The target is the RecQ mediated genome instability protein 1 N-terminal domain-containing protein from Fomitopsidaceae.

Target sequence: MTTYSKQQTEPAALCQIHSISPEHVSRKLRTAGRLLMYEQETSMMLLAHGEIAVLVDLSLCLEPFKATPWLKESHSILTVIGTLEELDSPYRPPVLPLHARPVEVDLQLVLRAISVRECPQLDLELWNRAISLRDQQLGAITP

Starting antibody Fv, with its heavy chain (HC) and light chain (LC) each numbered sequentially: VH: QVQLVQSGAEVKKPGASVKVSCKAFGYIFIIDPIHWVRQAPGQGLEWVGWISMHSGTTNYAQKFQGRVTMTRDTSISTAYMELSRLRSDDTAVYYCARENFDEHNLDIWGQGTMVTVSS VL: DIQMTQSPSSVSASVGDRVTIACRASESIYSYLNWYQQRPGKAPQLLIYAASTLQSGVPSRFSGSGSGTDFTLTINSLQPEDFATYYCQQSYDDNTTFGGGTKLEIK

This is the structural model for those sequences.
């Protein structure tokens, strides 16, 4: 039986958090954002950029007994590679940290992570602008 | 270059309405709210409200409830503020400002639009 | 709404002086406090956010401090271009509010 893990060496598509939509279901995506909350019981987190967030399931990429202190810090900058899945019914609205402003999230979309990394030096605004510029040069709408 | 460019000055009579536009350049429009802030001649800054560019949800200062409407057109990266039933004490410069949502600040401001209400 | 009180309302100082401006919130805003500079006839510009973080491009002679309800903007070695009005703003509440402003005049 051939496992899908050997096919995971193919590059993930770079996708900004605000661009993730139902059209990406079943695709392998690479994205980046700010950790807004993490639920230890479900291994579910919200990864955000501005007013927009995506649900990320970390259950497949967290190692037992390995410390992940950056999951306790609600402002960590993370990069994630995973496969987007559409749920049969919406996930329950996550409880946000005290003082957090509401964010827009599609509760029927979950990014099933195969890799998560803390990237504290990543400039999210620059990263997102670079992707947008590349997409415009490759055939996006004329400015 | 990241900037906000506002529509030109307006002269209105009491009882009229004014609609000010604010066009964004050089950043991802839909992820950050736009605030509107006004300044009467010789006075301080007064917050009018904000609008989410992604959802169109608005939050208005109590003083302006019922008289202000904020909208946006994401296809042209433009926010609007309409103030109705104008009075002479609405004479002010009206600024739009981008909120950097993640940092909780107003880091980019438009040049301002003077609205003069006189009989 | 959270009231923001600035003091003093105006100050005159000489080039090279150290100036401090105070801002007080009517309830705790933790560190969600921003400072803006407005030169005559211009739009406001962000100087400091999160009480003490300098915005990119802002000279190091500007500094901010405080948390909770009491905040201070300090300008060390005042320069002629610092003639402006300074505003604090709380960004803790969805109904954000500004202080009344402090006009700084350079002698």
């Amino acid at each position: 039986m051939t496992t899908y893990s050997k096919q995971q060496t193919e590059p993930a598509a770079l996708c900004q958090i605000h661009s993730i939509s139902p059209e990406h279901v079943s695709r392998k995506l690479r994205t980046a954002g700010r950790l807004l909350m993490y639920e230890q019981e479900t291994s579910m987190m919200l990864l955000a950029h501005g007013e927009i967030a995506v649900l990320v399931d970390l259950s497949l990429c967290l190692e037992p007994f390995k410390a992940t202190p950056w999951l306790k810090e609600s402002h960590s900058i993370l990069t994630v590679i995973g496969t987007l899945e559409e749920l049969d019914s919406p996930y329950r609205p996550p409880v946000l940290p005290l003082h957090a402003r509401p964010v827009e999230v599609d509760l029927q979309l979950v990014l099933r992570a195969i890799s998560v990394r803390e990237c504290p030096q990543l400039d999210l605004e620059l990263w997102n602008r670079a992707i947008s510029l590349r997409d415009q040069q490759l055939g996006a709408i004329t400015p | 270059q990241v900037q906000l460019v506002q529509s030109g000055a307006e002269v209105k009579k009491p009882g009229a309405s004014v609609k000010v536009s604010c066009k964004a350049f050089g950043y991802i429009f839909i992820i950050d709210p736009i605030h509107w802030v006004r300044q009467a001649p010789g006075q301080g800054l007064e917050w009018v409200g904000w609008i989410s560019m992604h959802s169109g949800t608005t939050n208005y200062a109590q003083k302006f409830q019922g008289r202000v409407t904020m909208t946006r057109d994401t296809s042209i990266s433009t926010a609007y503020m309409e103030l109705s039933r104008l009075r002479s004490d609405d004479t002010a410069v009206y600024y739009c400002a981008r909120e950097n949502f993640d940092e909780h600040n107003l880091d980019i401001w438009g040049q301002g639009t003077m609205v003069t209400v006189s009989s | 709404d959270i009231q923001m009180t600035q003091s003093p309302s105006s100050v005159s100082a000489s080039v090279g002086d150290r100036v401090t401006i105070a801002c007080r919130a009517s309830e705790s805003i933790y560190s969600y406090l921003n400072w803006y500079q407005q030169r005559p006839g211009k739009a406001p510009q962000l100087l400091i956010y999160a009480a003490s973080t300098l915005q990119s491009g802002v000279p190091s002679r500007f500094s901010g401090s405080g948390s909770g309800t009491d905040f201070t903007l300090t300008i060390n070695s005042l320069q002629p271009e610092d003639f402006a009005t300074y505003y604090c703003q709380q960004s803790y509440d969805d109904n954000t509010t500004f202080g009344g402003g402090t006009k700084l005049e350079i002698k």

All structures and binding changes described here are computed predictions, not experimental observations.

The first mutant, HC G26Q in CDR-H1, underperforms the starting design in silico. Gly26 only grazes target Arg129, and with glutamine there the complex cannot be modelled reliably. The loop may need glycine's flexibility or small size, but the contacts do not settle this.

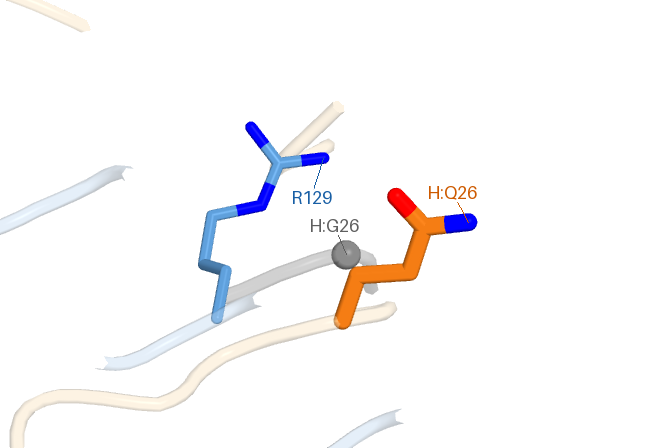
HC G26Q near target Arg129, overlaid on the earlier design's pose, with the old residue gray, the new one orange and the target blue. Dashes in these pictures mark polar contacts in a single prediction; some don't hold up in repeat predictions, and the text doesn't count them.

HC I30F, in the same loop, is predicted to diminish binding. Ile30 rests against target His18 and Ile52, whereas the mutant has no dependable placement. A rigid phenyl ring is plausibly too bulky for this spot.

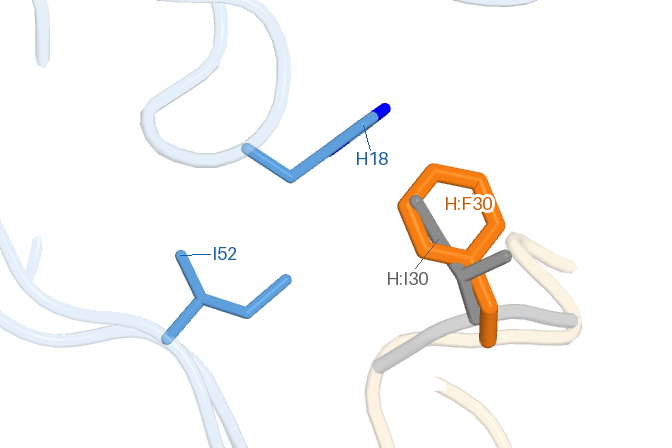
HC I30F with target His18 and Ile52.

In CDR-H3, HC D102N brings a predicted loss. Asp102 lies against target Arg34 and hydrogen-bonds to the backbone of target Gly50. Asparagine is nearly the same size, but replaces an acceptor oxygen with a donor group, which may suit this geometry poorly. The mutant's structure is too uncertain to confirm that.

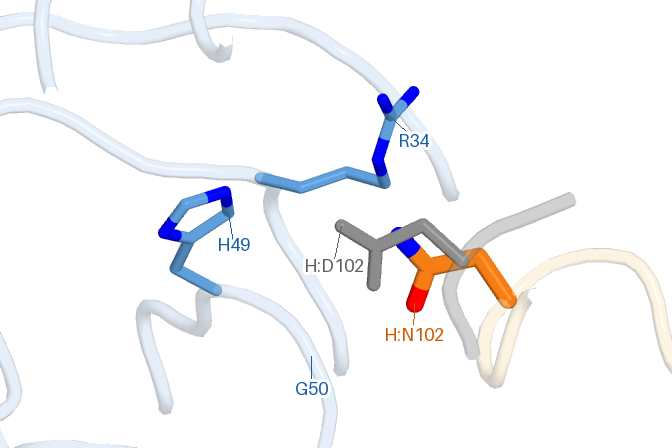
HC D102N with target Arg34, His49 and Gly50.

HC I31V in CDR-H1 is predicted to boost binding, and this mutant becomes the working design. Like isoleucine, valine contacts target His18 and His49 and shares a main-chain hydrogen bond with target Glu51. Nearby HC Ile28 now reaches His49 too, suggesting that the smaller side chain lets the loop settle more snugly.

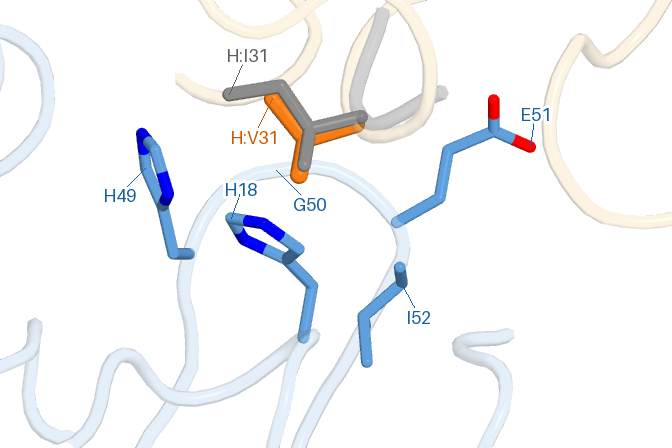
HC I31V with target His18 and the His49 to Ile52 segment.

At the same position, HC V31H produces a large predicted loss, so valine stays. No trustworthy arrangement emerges to replace its fit against target His18 and His49. The larger, more polar imidazole probably crowds the site and may disturb the backbone bond to target Glu51.

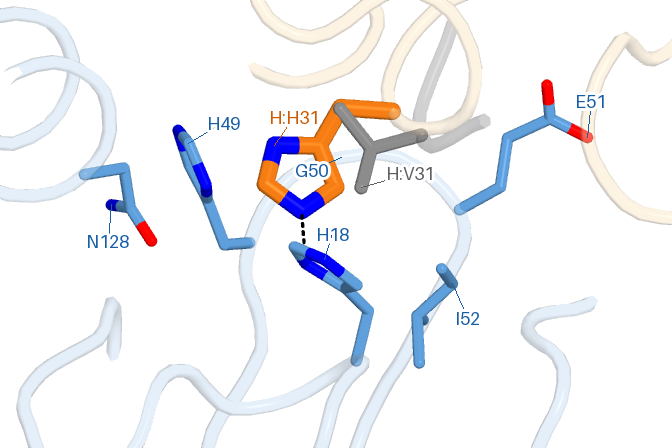
HC V31H with target His18, His49, Glu51 and Asn128.

HC E99D in CDR-H3 outperforms the working design in silico by a wide margin and is carried forward. Both acids form a salt bridge with target Arg101, but with aspartate, HC Phe101 gains a backbone hydrogen bond to that arginine. Shortening the side chain by one methylene seems to draw the loop into better register while preserving the charge pair.

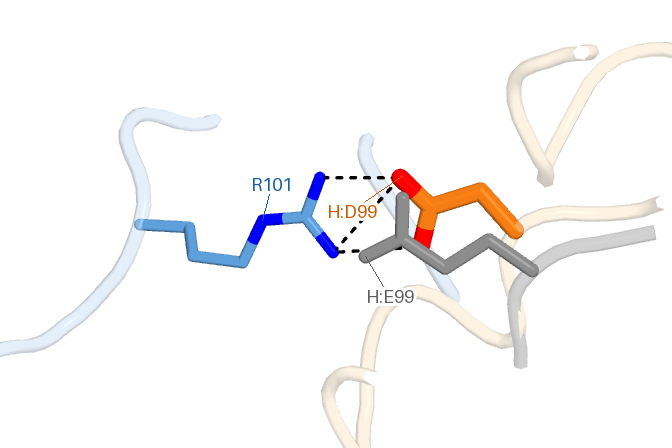
HC E99D with target Arg101.

With HC Y27R in CDR-H1, the result is a predicted loss. Tyrosine makes only glancing contact with target Glu125, while arginine forms a salt bridge to it. HC Val31 also gains contact with target Gly50, and HC His54 a hydrogen bond to target Glu104. These additions do not explain the outcome; perhaps tyrosine supports the shape of its own loop.

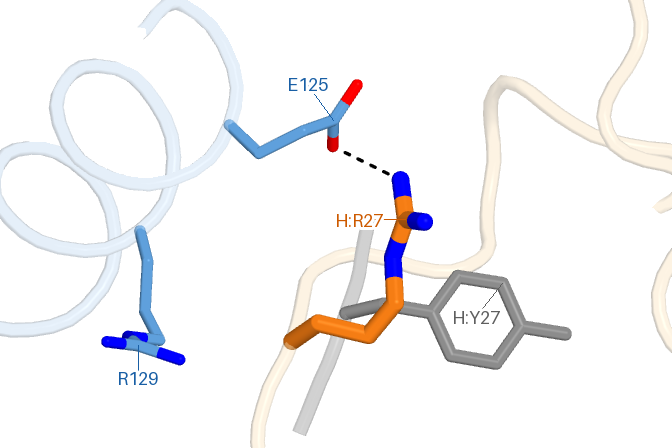
HC Y27R with target Glu125 and Arg129.

LC Y92H in CDR-L3 leaves predicted binding about the same and is not retained. Tyrosine sits against target His99, which the smaller histidine scarcely reaches, while HC His54 gains a hydrogen bond to target Glu104. Either this ring contact contributes little or the new bond offsets its weakening.

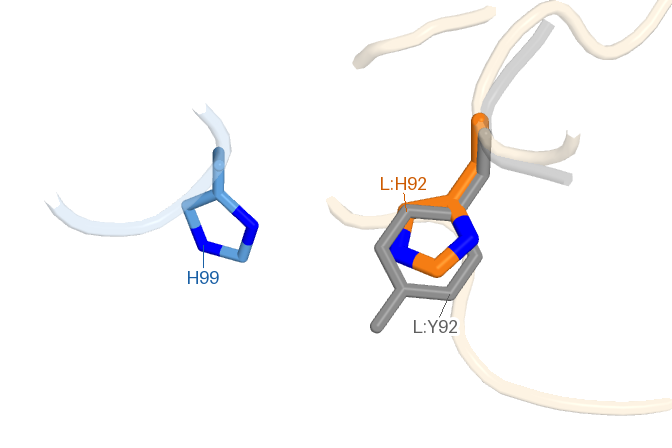
LC Y92H with target His99.

The double substitution HC S55K/F101Y yields a predicted gain, and both changes enter the working design. In CDR-H2, Lys55 turns serine's marginal contact with target Glu104 into a salt bridge. In CDR-H3, Tyr101 preserves phenylalanine's packing against target Gly50, Glu51 and Arg101, along with the backbone hydrogen bond to Arg101. It gives up contact with target Val103 but bonds to the backbone of target Pro102, presumably through its hydroxyl. Either substitution, or both, could account for the gain.

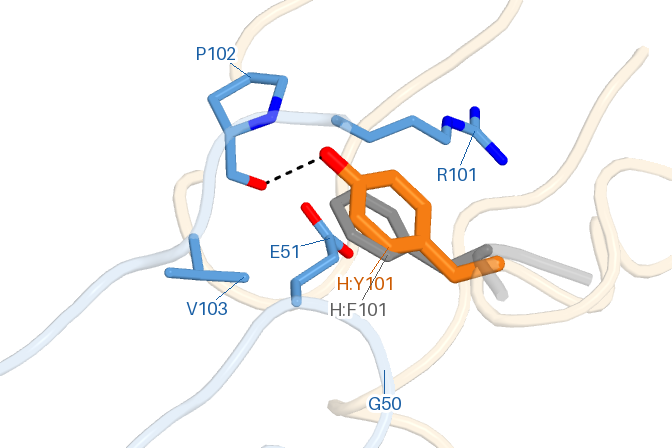
HC F101Y with target Gly50, Glu51, Arg101, Pro102 and Val103.

HC P33R in CDR-H1 underperforms in silico. Arginine keeps proline's contact with target Glu51 and adds a salt bridge to it, but also places positive charge near target Arg101. Meanwhile, HC Ile28 loses contact with target His18. Repulsion, lost packing and the removal of proline's rigidity may together outweigh the new ion pair.

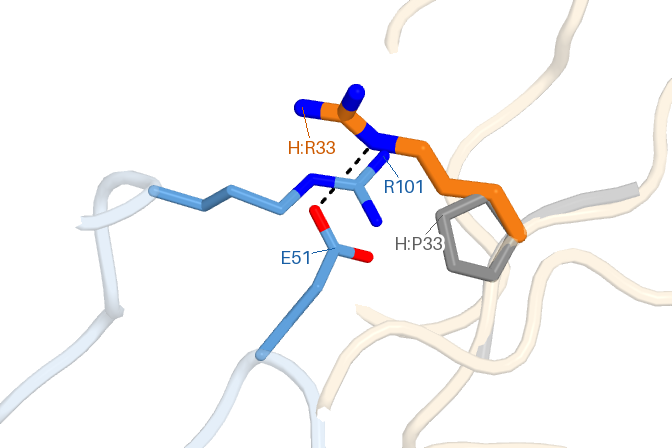
HC P33R with target Glu51 and Arg101.

The pair HC Y101N/LC Y32H is predicted to diminish binding sharply. In the working design, HC Tyr101 lies across target Gly50, Glu51 and Arg101, and LC Tyr32 in CDR-L1 meets target His99. The mutant cannot be positioned with confidence. Loss of broad aromatic surface is a likely cause, although the two effects cannot be separated.

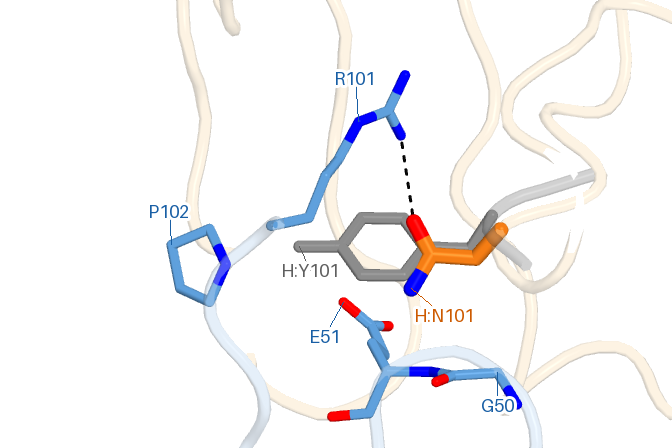
HC Y101N with target Gly50, Glu51, Arg101 and Pro102.

HC Y101R, made alone, gives a large predicted loss. The bound arrangement is again uncertain, but here the effect belongs to a single position. Arginine removes the ring and the hydroxyl suited to target Pro102, and would bring a like charge toward target Arg101. This site appears to prefer a neutral aromatic residue.

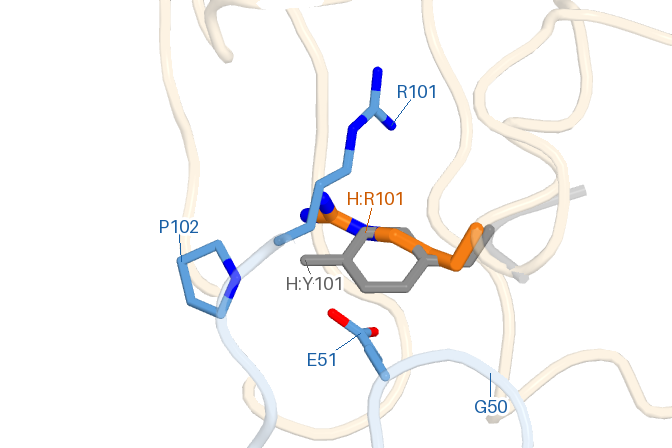
HC Y101R with target Gly50, Glu51, Arg101 and Pro102.

HC E103D in CDR-H3 performs on a par with the working design in silico, and glutamate is kept. Glu103 forms a salt bridge with target Arg34, whereas the shorter aspartate only brushes it. That bridge seems to add little, possibly because HC Asp102 also pairs with Arg34.

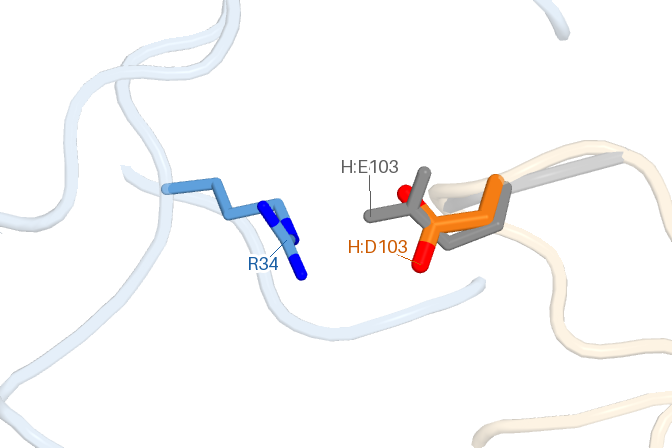
HC E103D with target Arg34.

For HC D102Q/LC Y30S, predicted binding is essentially unchanged, and neither substitution is adopted. Glutamine loses aspartate's salt bridge to target Arg34 but still lies against it, keeps the hydrogen bond to target Gly50 and adds packing there. In CDR-L1, serine gives up tyrosine's contact with target His99. Charge at HC 102 thus appears dispensable in this setting, and glutamine's extra reach may compensate in a way asparagine's shorter chain cannot.

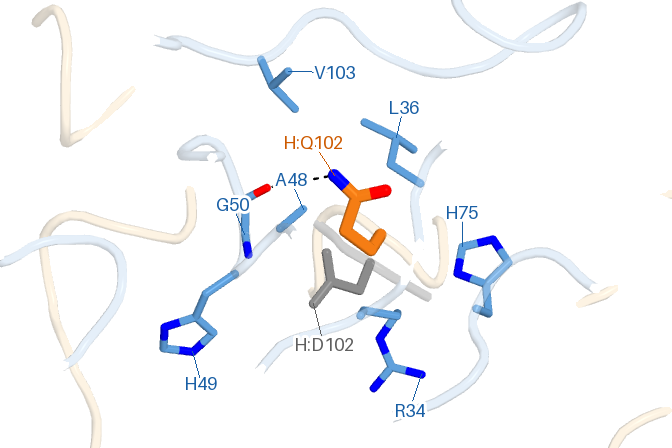
HC D102Q with nearby target residues including Arg34, His49, Gly50 and His75.

HC I28H/V31K, both in CDR-H1, underperforms severely in silico. Ile28 spans target His18, His49 and Asn128; histidine retains only His18, adding a hydrogen bond to it. Lys31 keeps the contact with target His49 and the backbone bond to Glu51, and forms a salt bridge with target Glu125, but leaves His18. The new polar interactions apparently fail to replace compact hydrophobic packing, though neither substitution can be blamed alone.

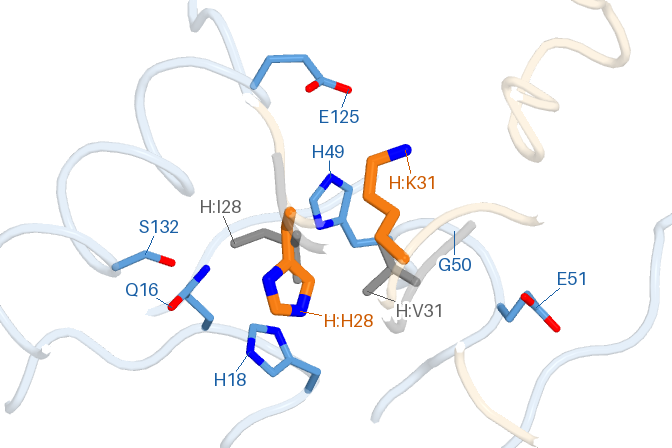
HC I28H/V31K with nearby target residues including His18, His49, Glu51 and Glu125.

In CDR-H3, HC D102E/H104R makes no appreciable difference to predicted binding, so the working design stands. Glu102 keeps aspartate's interactions with target Arg34 and Gly50, adds packing against target His49 and Gly50, and bonds to the His49 backbone. HC Arg104, like histidine, lies against target Arg101; it gains a hydrogen bond to the backbone of target His99 but brings like charges together. The added contacts and the repulsion may cancel, or each may matter little.

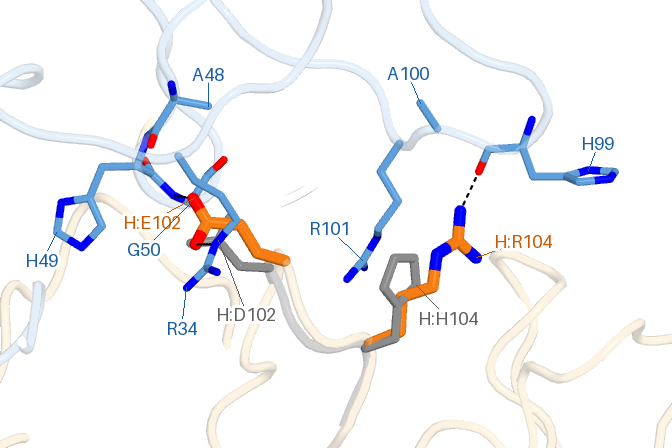
HC D102E/H104R with target Arg34, His49, Gly50, His99 and Arg101.

The best design of the series carries HC I31V/S55K/E99D/F101Y with an unchanged LC. It far outperforms the starting design in silico, and its interface is modelled with confidence.

Final sequence: VH: QVQLVQSGAEVKKPGASVKVSCKAFGYIFIVDPIHWVRQAPGQGLEWVGWISMHKGTTNYAQKFQGRVTMTRDTSISTAYMELSRLRSDDTAVYYCARDNYDEHNLDIWGQGTMVTVSS VL: DIQMTQSPSSVSASVGDRVTIACRASESIYSYLNWYQQRPGKAPQLLIYAASTLQSGVPSRFSGSGSGTDFTLTINSLQPEDFATYYCQQSYDDNTTFGGGTKLEIK

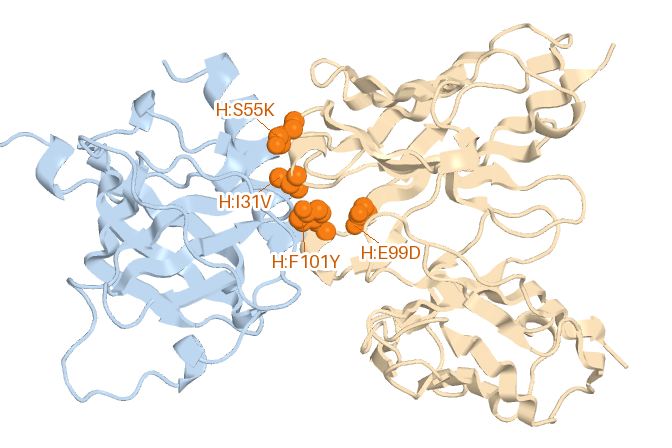
The whole final complex, with the target pale blue, the binder pale orange and side chains that differ from the start as orange spheres.

The predictions favor a binder whose HC loops fit closely around the target's His49 to Ile52 segment, His18 and Arg101. In CDR-H1, that means aliphatic side chains: isoleucine at HC 28 and 30, and the smaller valine at HC 31. Target Glu51 is held by HC Pro33, HC Ser52 and the backbones of HC Val31 and Met53. Target Arg101 is best matched by a short acid at HC 99 and an aromatic ring at HC 101. Tyrosine there is favored in combination with HC Lys55, which pairs with target Glu104.

Elsewhere the predictions allow more latitude. Facing target Arg34 and Gly50, HC 102 accepts aspartate or, in the combinations tried, glutamate or glutamine, while asparagine is disfavored. HC 103 takes either acid, and the contacts of LC Tyr30 and Tyr92 with target His99 appear secondary.

The changes to avoid, by these predictions, are added bulk at HC 26, 30 or 31, arginine at HC 27 or 33, and loss of the ring at HC 101. A new salt bridge does not by itself ensure a predicted gain, particularly when it comes with lost packing on target His18 or positive charge beside target Arg101.